Researcher: The target is a LytTR family transcriptional regulator from Eubacteriales: MKLRIEKGTEYTETEIIIHCLEVDERLNSLIAQIRMYDLTIPVKKEGRNYVLSTDSLYYFESVEEKTFAYQKAEVYECSLRLYELEERLAGTAFTRVGKACVLNTAVVEGVRPMLGGRLEALLENGERIVVSRHYVPAFKMKFGLGEREDV

The starting nanobody, numbered sequentially like the target, is: QVQLQESGGGLVMTGGSLRLSCAVSGRTSSINAVAWFRQAPGKEREFVSGMKWRGGIKYSADSVKDRFTISRDKTKNTVYLQMNSLKPEDTAVYYCAALDVTVANVDDWEDSMDYWGQGTQVTVSS

Folding the sequences together gives this model.
């Protein structure tokens, strides 16, 4: 395997290009590791910096121009805005559920209807989150692809 | 299954201070946020200040941002609203309310509150 790295100020984004005859199992494993590198979120708590796996995150919330990342019990500050998080988490189980909330549908145990076309999502830690009417269609698409389908 | 009781209202002169209390009892482990609303006679009820249970994240309406402070005593399950530099325009019934769900847009909090207190009168005289 030959590795070439080209550096320059013209590169505004890191790009990985794999030239290969076929994608075998060894190359698949490497690609999976590369993808997991982009599945972490930098956060801060009590003056410490952390890099959290998206699998451990329940949701993000924006409050007065600050973003907070929620795990099962812990809350961290995140420097990324919700729109940046949506971009990074595209193709994952995360989806916007309100103007100020991006939820990991993989941690949703069940849902029930609420007034006004909204949904209540019950999370694995017992927390309940409102899915606003505008976001219900997209939420249902992601939740319906999970293991728990209560509709 | 959650009960809210406000206290601390009363009559105060312009420029004075009051501290409202909201005692939260019952199944407090389900509470996600507590907020204060107020309603003056003949006006719509409006959001004043609120606090997320996890992380202690605070919200305030622009009209009170520099004068009112929300806080929590975790050992007593009580939320406070410290009101300083009071004006006649602050005269209203103040209500404590609680969410047992997460609603990120604060503009939707009033319609989403699961529990409401009975209200306490605050009167600011000239």
């Amino acid at each position: 395997m030959k590795l070439r790295i080209e550096k320059g100020t013209e590169y505004t984004e890191t790009e990985i290009i794999i030239h290969c005859l076929e994608v075998d199992e060894r190359l698949n494993s490497l690609i999976a590791q590369i993808r997991m590198y982009d599945l972490t979120i930098p956060v801060k708590k009590e003056g410490r910096n952390y890099v959290l796996s998206t699998d451990s995150l329940y949701y993000f919330e924006s409050v007065e121009e600050k973003t907070f990342a929620y795990q099962k019990a812990e809350v961290y500050e995140c420097s990324l805005r919700l729109y940046e998080l949506e971009e990074r988490l595209a193709g994952t189980a995360f989806t916007r559920v309100g103007k100020a909330c991006v939820l990991n549908t993989a941690v949703v145990e069940g849902v029930r209807p609420m007034l006004g076309g909204r949904l209540e999502a019950l999370l694995e830690n017992g927390e309940r989150i409102v899915v606003s009417r505008h976001y219900v269609p997209a939420f249902k698409m992601k939740f319906g692809l999970g293991e728990r389908e209560d509709v | 299954q959650v009960q809210l009781q406000e206290s601390g209202g009363g009559l105060v002169m312009t420029g004075g201070s009051l501290r409202l209390s909201c005692a939260v009892s019952g199944r407090t482990s389900s509470i996600n946020a507590v907020a204060w609303f107020r309603q003056a006679p003949g006006k719509e009820r409006e959001f004043v200040s609120g606090m997320k249970w996890r992380g202690g994240i605070k919200y305030s309406a622009d009209s009170v941002k520099d004068r009112f402070t929300i806080s929590r005593d975790k050992t007593k399950n009580t939320v406070y609203l410290q009101m300083n530099s009071l004006k006649p325009e602050d005269t209203a019934v103040y209500y404590c309310a609680a969410l047992d769900v997460t609603v990120a847009n604060v503009d939707d909090w009033e319609d989403s509150m699961d529990y409401w207190g009975q209200g306490t009168q605050v009167t600011v005289s000239s």

Modeller: All structures and binding outcomes here are computed predictions, not measurements.

Researcher: The first round is I57W+Y59F in CDR2. Binder I57 rests against target V63 and F68, and binder Y59 against V63. Does this improve complementarity?

Modeller: No, predicted binding worsens sharply, and the starting design remains the current lead. No reliable pose emerges. Tryptophan may be too bulky here, though the lost tyrosine hydroxyl could also matter.

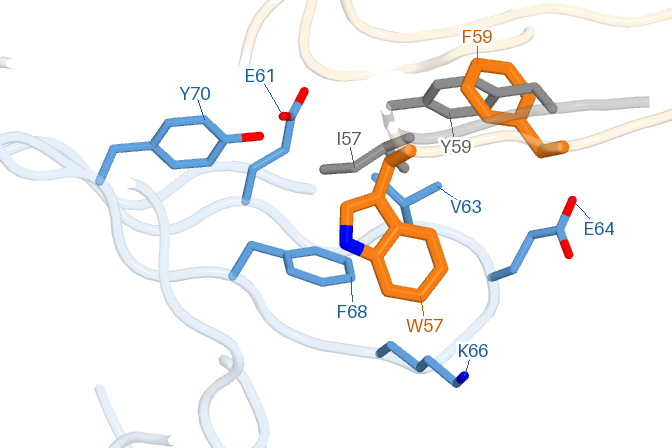
I57W+Y59F near target V63, F68 and Y70, with old side chains gray, new ones orange and target residues blue. Throughout, dashed lines are the polar contacts of just the one model drawn; the text goes by what most predictions agree on, which may be fewer bonds.

Researcher: Suppose someone swaps in R54G+T102Y+A104T. In CDR2, R54 touches target Y70, pairs with E127 and hydrogen-bonds to the backbone of Q71 through A73. In CDR3, T102 lies along target E127 through V130, and A104 touches E61, A100 and C101. Is that an upgrade?

Modeller: No, a large predicted downgrade, with no dependable pose. Removing arginine's contacts or crowding the target strand with tyrosine could be responsible.

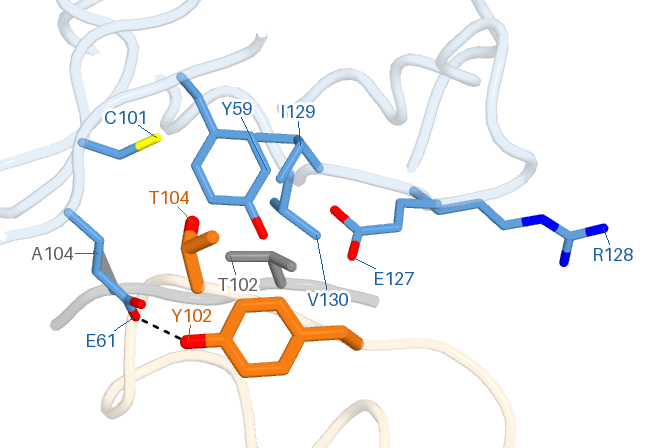
T102Y and A104T near target E61, C101 and E127 through V130.

Researcher: Is A104T alone, beside target E61, A100 and C101, likely to hurt the interaction?

Modeller: No, it is predicted to help, and it joins the current lead. Threonine touches target E61 and C101. It may fill the space better, though it gains no new partner to explain the improvement.

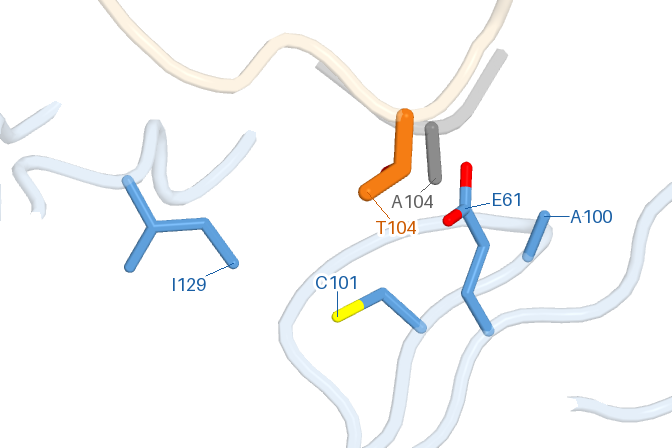
A104T beside target E61, A100 and C101.

Researcher: In CDR2, K52 pairs with target E61 and hydrogen-bonds to target Y59 and Y70, while CDR3's N105 has no stable partner. How does K52R+N105D look?

Modeller: Promising: predicted binding improves, and both changes carry forward. R52 keeps those partners and adds a salt bridge to target E127, while D105 pairs with target K99. The added charge pairing plausibly outweighs binder V101 losing touch with target I129.

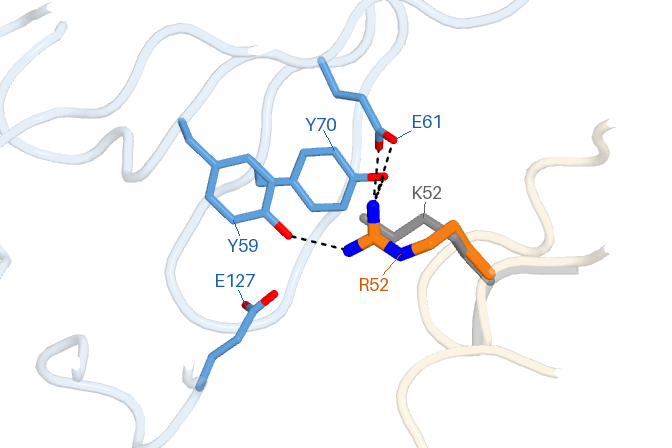
K52R among target Y59, E61, Y70 and E127.

Researcher: Binder R52 now bridges target E61 and E127, I57 touches V63, F68 and Y70, and CDR3's S112 hydrogen-bonds to target R118. How does R52K+I57T+S112G stack up against the current lead?

Modeller: Far behind it in the predictions. K52 loses the bridge to target E61, and G112 lets go of R118. T57 still touches target V63 and F68 and hydrogen-bonds to Y70. Both the lost links and a less hydrophobic residue 57 may contribute.

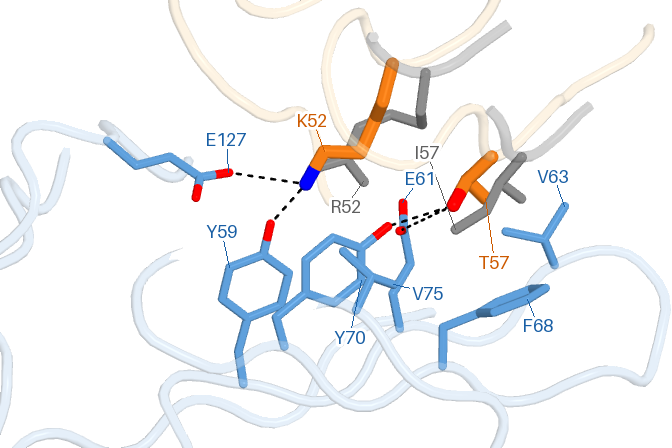
R52K and I57T near target E61, V63, F68 and Y70.

Researcher: CDR1's N32 only grazes target E127, while I57 covers the target's V63, F68 and Y70 patch. Is N32H+I57K tolerated without loss of affinity?

Modeller: No, much predicted affinity is lost. H32 has no lasting contact, K57 keeps only target V63, and binder R52 and Y59 also lose contacts. Lysine's charge probably suits that hydrophobic patch poorly.

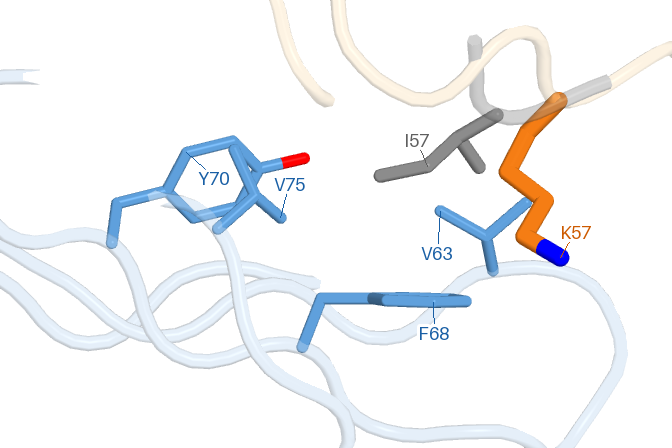
I57K beside target V63, F68 and Y70.

Researcher: Binder R52 reaches target Y59, E61, Y70 and E127, and T104 touches E61 and C101. Does reverting both with R52K+T104A improve complementarity?

Modeller: No, modelled binding worsens. K52 retains only target E61, and A104 only C101. That fits threonine's earlier benefit, although the share due to position 52 is unclear.

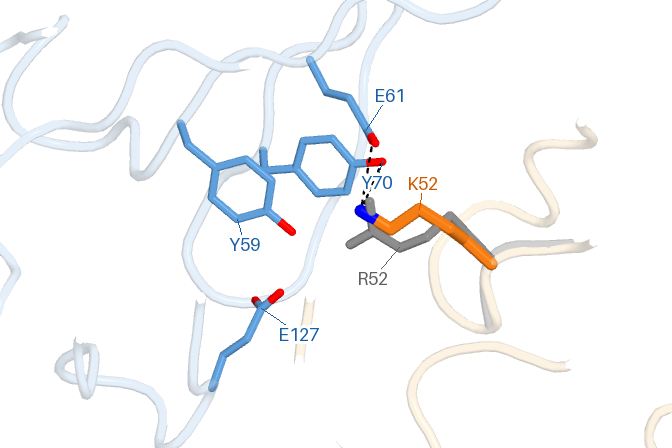
R52K among target Y59, E61, Y70 and E127.

Researcher: Suppose D105T replaces the aspartate paired with target K99. Would that be an upgrade?

Modeller: No, a predicted downgrade. Threonine merely brushes target G98, K99, A100 and S132. This single change suggests that the carboxylate, both charged and a good hydrogen-bond acceptor, suits these loop residues.

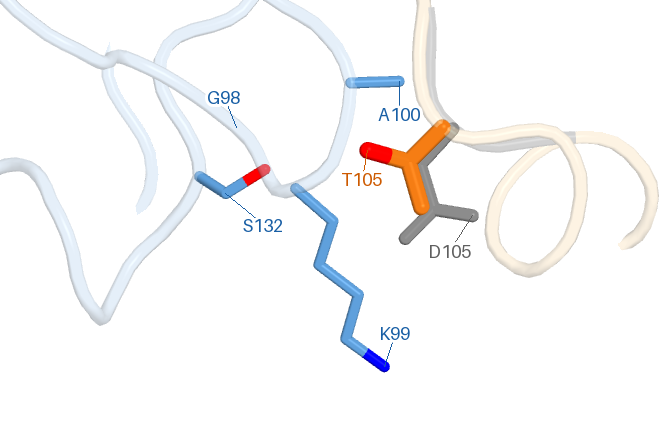
D105T near target G98, K99, A100 and S132.

Researcher: Binder N32 grazes target E127, R54 links E127 to the Q71 and K72 backbone, and I57 covers the hydrophobic patch. Is N32K+R54T+I57E likely to hurt?

Modeller: Yes, it is predicted to hurt badly, leaving no trustworthy pose. Threonine is probably too short to replace arginine's links, and burying glutamate against hydrophobic residues is usually costly.

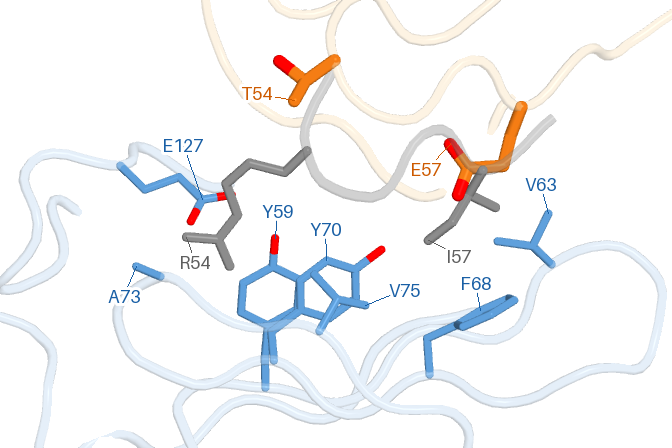
I57E and R54T near target V63, F68, Y70 and E127.

Researcher: In CDR3, D100 pairs with target R128, D105 with K99, and S112 hydrogen-bonds to R118. How does D100V+D105L+S112K look?

Modeller: Very poor: computed binding deteriorates steeply, and the binder cannot be placed with confidence. Removing two acids and adding a lysine probably mismatches this positively charged surface.

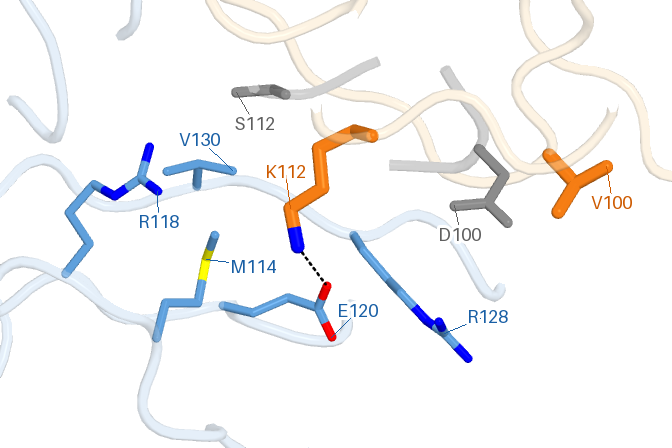
S112K and D100V near target R118, E120, R128 and V130.

Researcher: Binder R54 holds target Y70 through K72 and E127, T102 hydrogen-bonds to E127 and the R128 and V130 backbone, and S112 to R118. How does R54K+T102I+S112L compare with the current lead?

Modeller: Ahead of it in predicted binding, so all three carry forward. K54 keeps arginine's partners and adds target A73 and V75. I102 preserves the backbone bonds while nestling against target Y59, E127, R128 and I129, and L112 meets target R118 and V130. Elsewhere, binder V101 regains target I129 and D108 pairs with R118, while R52 loses E127. Broader nonpolar contact probably helps, but no single change can take the credit.

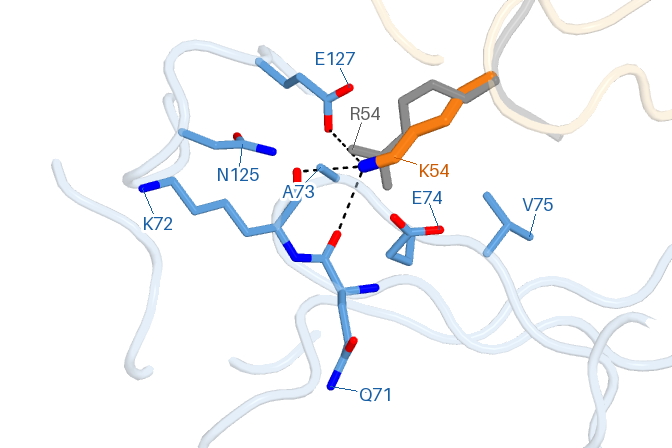
R54K beside target Q71, K72, A73, V75 and E127.

Researcher: Binder I57 sits on target V63 and F68, and I102 against target Y59 and the E127 to V130 strand. Is I57A+I102L tolerated?

Modeller: No, predicted affinity falls greatly. A57 keeps both partners but offers less surface. L102 keeps its backbone bonds yet stops packing against target E127 and R128. Side-chain size and branching may matter beyond hydrophobicity alone.

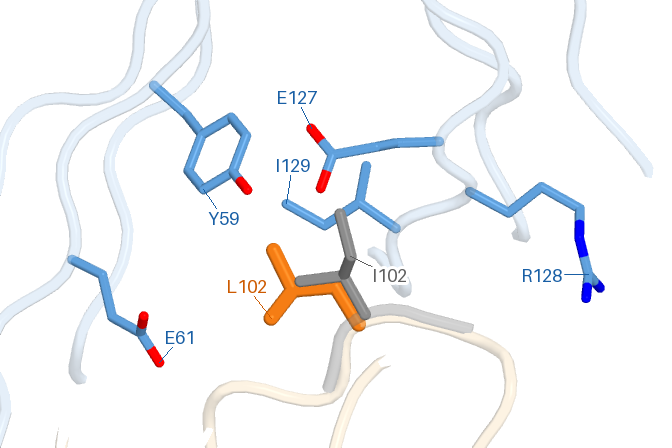
I102L beside target Y59, E127, R128 and I129.

Researcher: CDR3's V103 leans on target V130. Does V103P improve the fit?

Modeller: No, predicted binding worsens. Proline hardly reaches target V130, and binder V101, I102 and T104 lose some packing, despite new contacts from R52 and T104. Its rigid ring may distort this stretch of the loop.

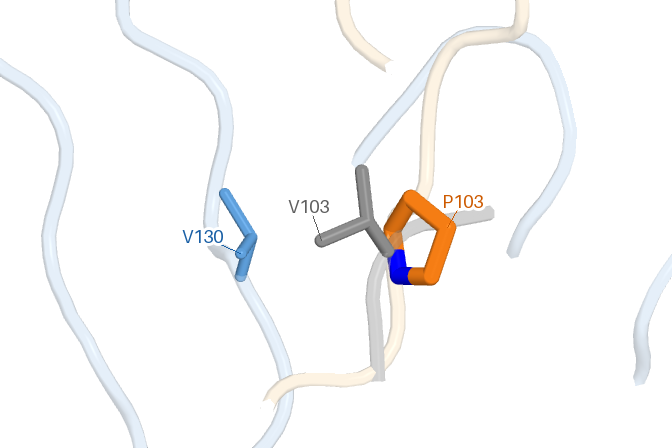
V103P beside target V130.

Researcher: Binder R52 bonds to target Y59, E61 and Y70, binder Y59 contacts E61 and V63, and CDR3's D108 pairs with target R118. Would swapping in R52I+Y59R+D108E be an upgrade?

Modeller: Yes, a predicted upgrade, and it becomes the current lead. I52 only skims the target, so a salt bridge there appears dispensable in this combination. R59 lies against target V63 and E64, and E108 keeps R118 while adding a hydrogen bond to S132. Binder D105 trades its salt bridge for contact with target G98 and hydrogen bonds to the K99 and A100 backbone. Glutamate's longer reach may help, though its effect is not isolated.

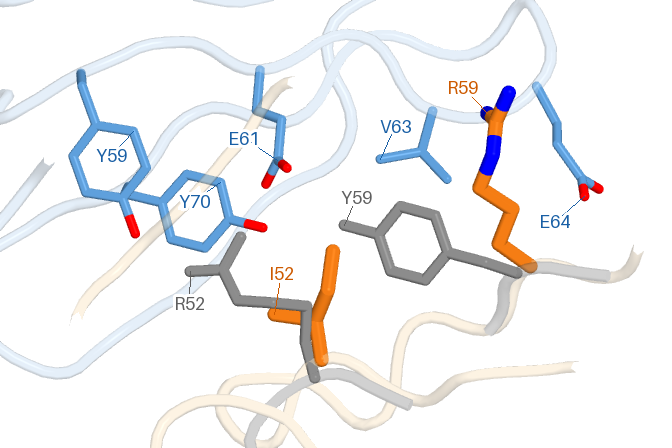
Y59R and R52I near target E61, V63, E64 and Y70.

Researcher: CDR3's D107 now pairs with target K99. Is D107I likely to hurt the interaction?

Modeller: Yes, severely, according to the prediction. I107 finds no stable partner, and binder I102, V103 and T104 lose some packing, although T104 gains other contacts. The salt bridge probably helps seat the loop.

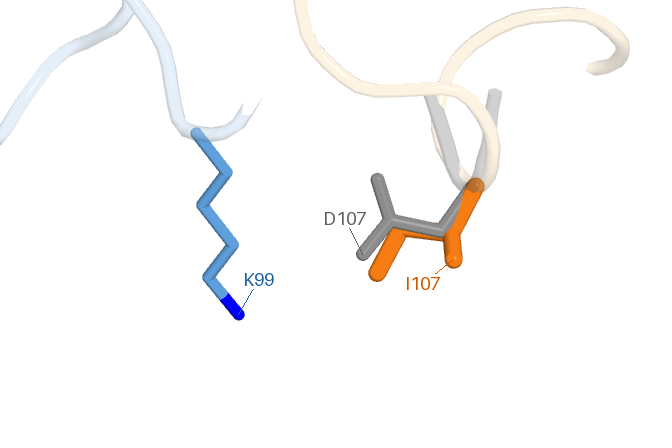
D107I beside target K99.

Researcher: Binder K54 bonds to target Q71, K72 and E127, R59 touches V63 and E64, and CDR3's V101 lies along target R128 through V130. How does K54F+R59V+V101T look?

Modeller: Poor, with a large drop in predicted binding. F54 touches target Y70 and A73 through V75 but lacks lysine's polar links. V59 loses target V63, and T101 loses V130. These losses apparently outweigh a new hydrogen bond from binder N32 to target E127.

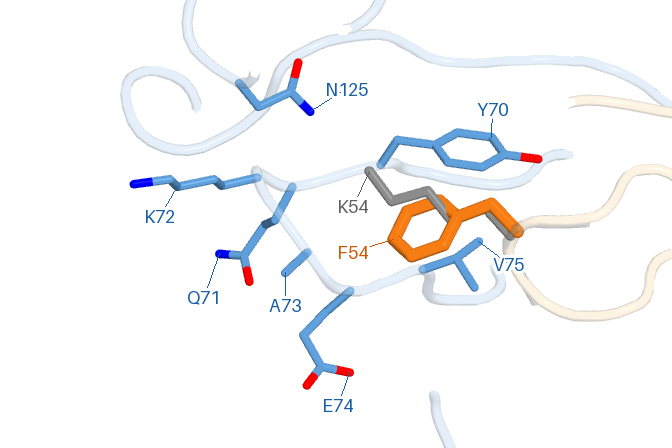
K54F beside target Y70 through V75.

Researcher: Binder I57 covers target V63 and F68, I102 meets target Y59 and E127 through V130, and D105 hydrogen-bonds to K99, A100 and S132. How does I57G+I102V+D105S stack up?

Modeller: Far behind the current lead in predicted binding. G57 scarcely reaches target V63, and S105 only brushes K99. V102 keeps its backbone bonds but packs against target I129 alone, and binder K54 loses its bonds to the target backbone. Shrinking all three side chains probably leaves the interface underfilled.

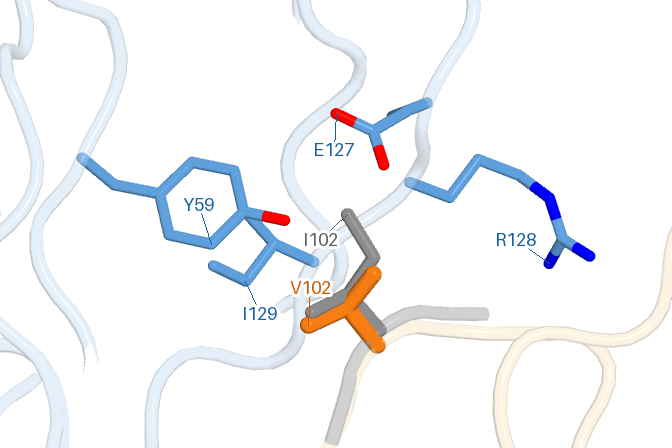
I102V beside target Y59, E127, R128 and I129.

Researcher: Which design is best overall?

Modeller: The one carrying K52I+R54K+Y59R+T102I+A104T+N105D+D108E+S112L, which has a confidently modelled interface and is predicted to bind far better than the start: QVQLQESGGGLVMTGGSLRLSCAVSGRTSSINAVAWFRQAPGKEREFVSGMIWKGGIKRSADSVKDRFTISRDKTKNTVYLQMNSLKPEDTAVYYCAALDVIVTDVDEWEDLMDYWGQGTQVTVSS

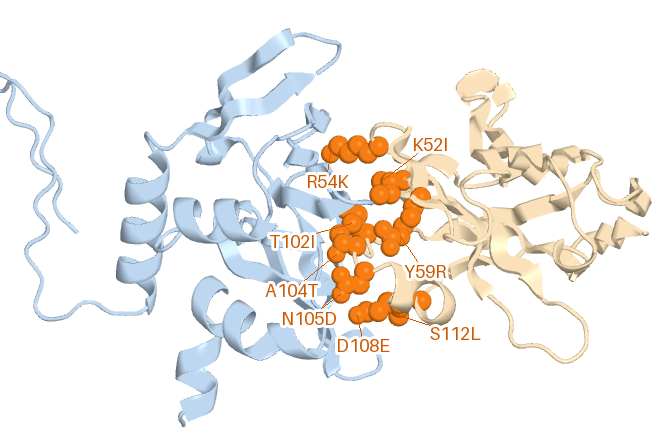
The final complex, with the target pale blue, the binder pale orange and side chains that differ from the start as orange spheres.

Researcher: What does this target want from a binder?

Modeller: The predictions favor a CDR3 that pairs backbone to backbone with target R128 and V130, with branched hydrophobic side chains at binder V101, I102, V103 and L112, and T104 against target E61 and C101. Around these they favor acids: binder D100 for target R128, D105 for the K99 and A100 backbone, D107 for K99, and E108 for R118 and S132.

In CDR2, they favor a long, positive residue 54 linking target E127 to the Q71 and K72 backbone, and isoleucine at 57 over target V63 and F68, with binder R59 alongside.

Single changes support T104 and argue against proline at 103 or losing the acids at 105 and 107. Less certainly, combined changes argue against tryptophan or small, polar or charged residues at 57, an uncharged residue 54, and replacing isoleucine at 102.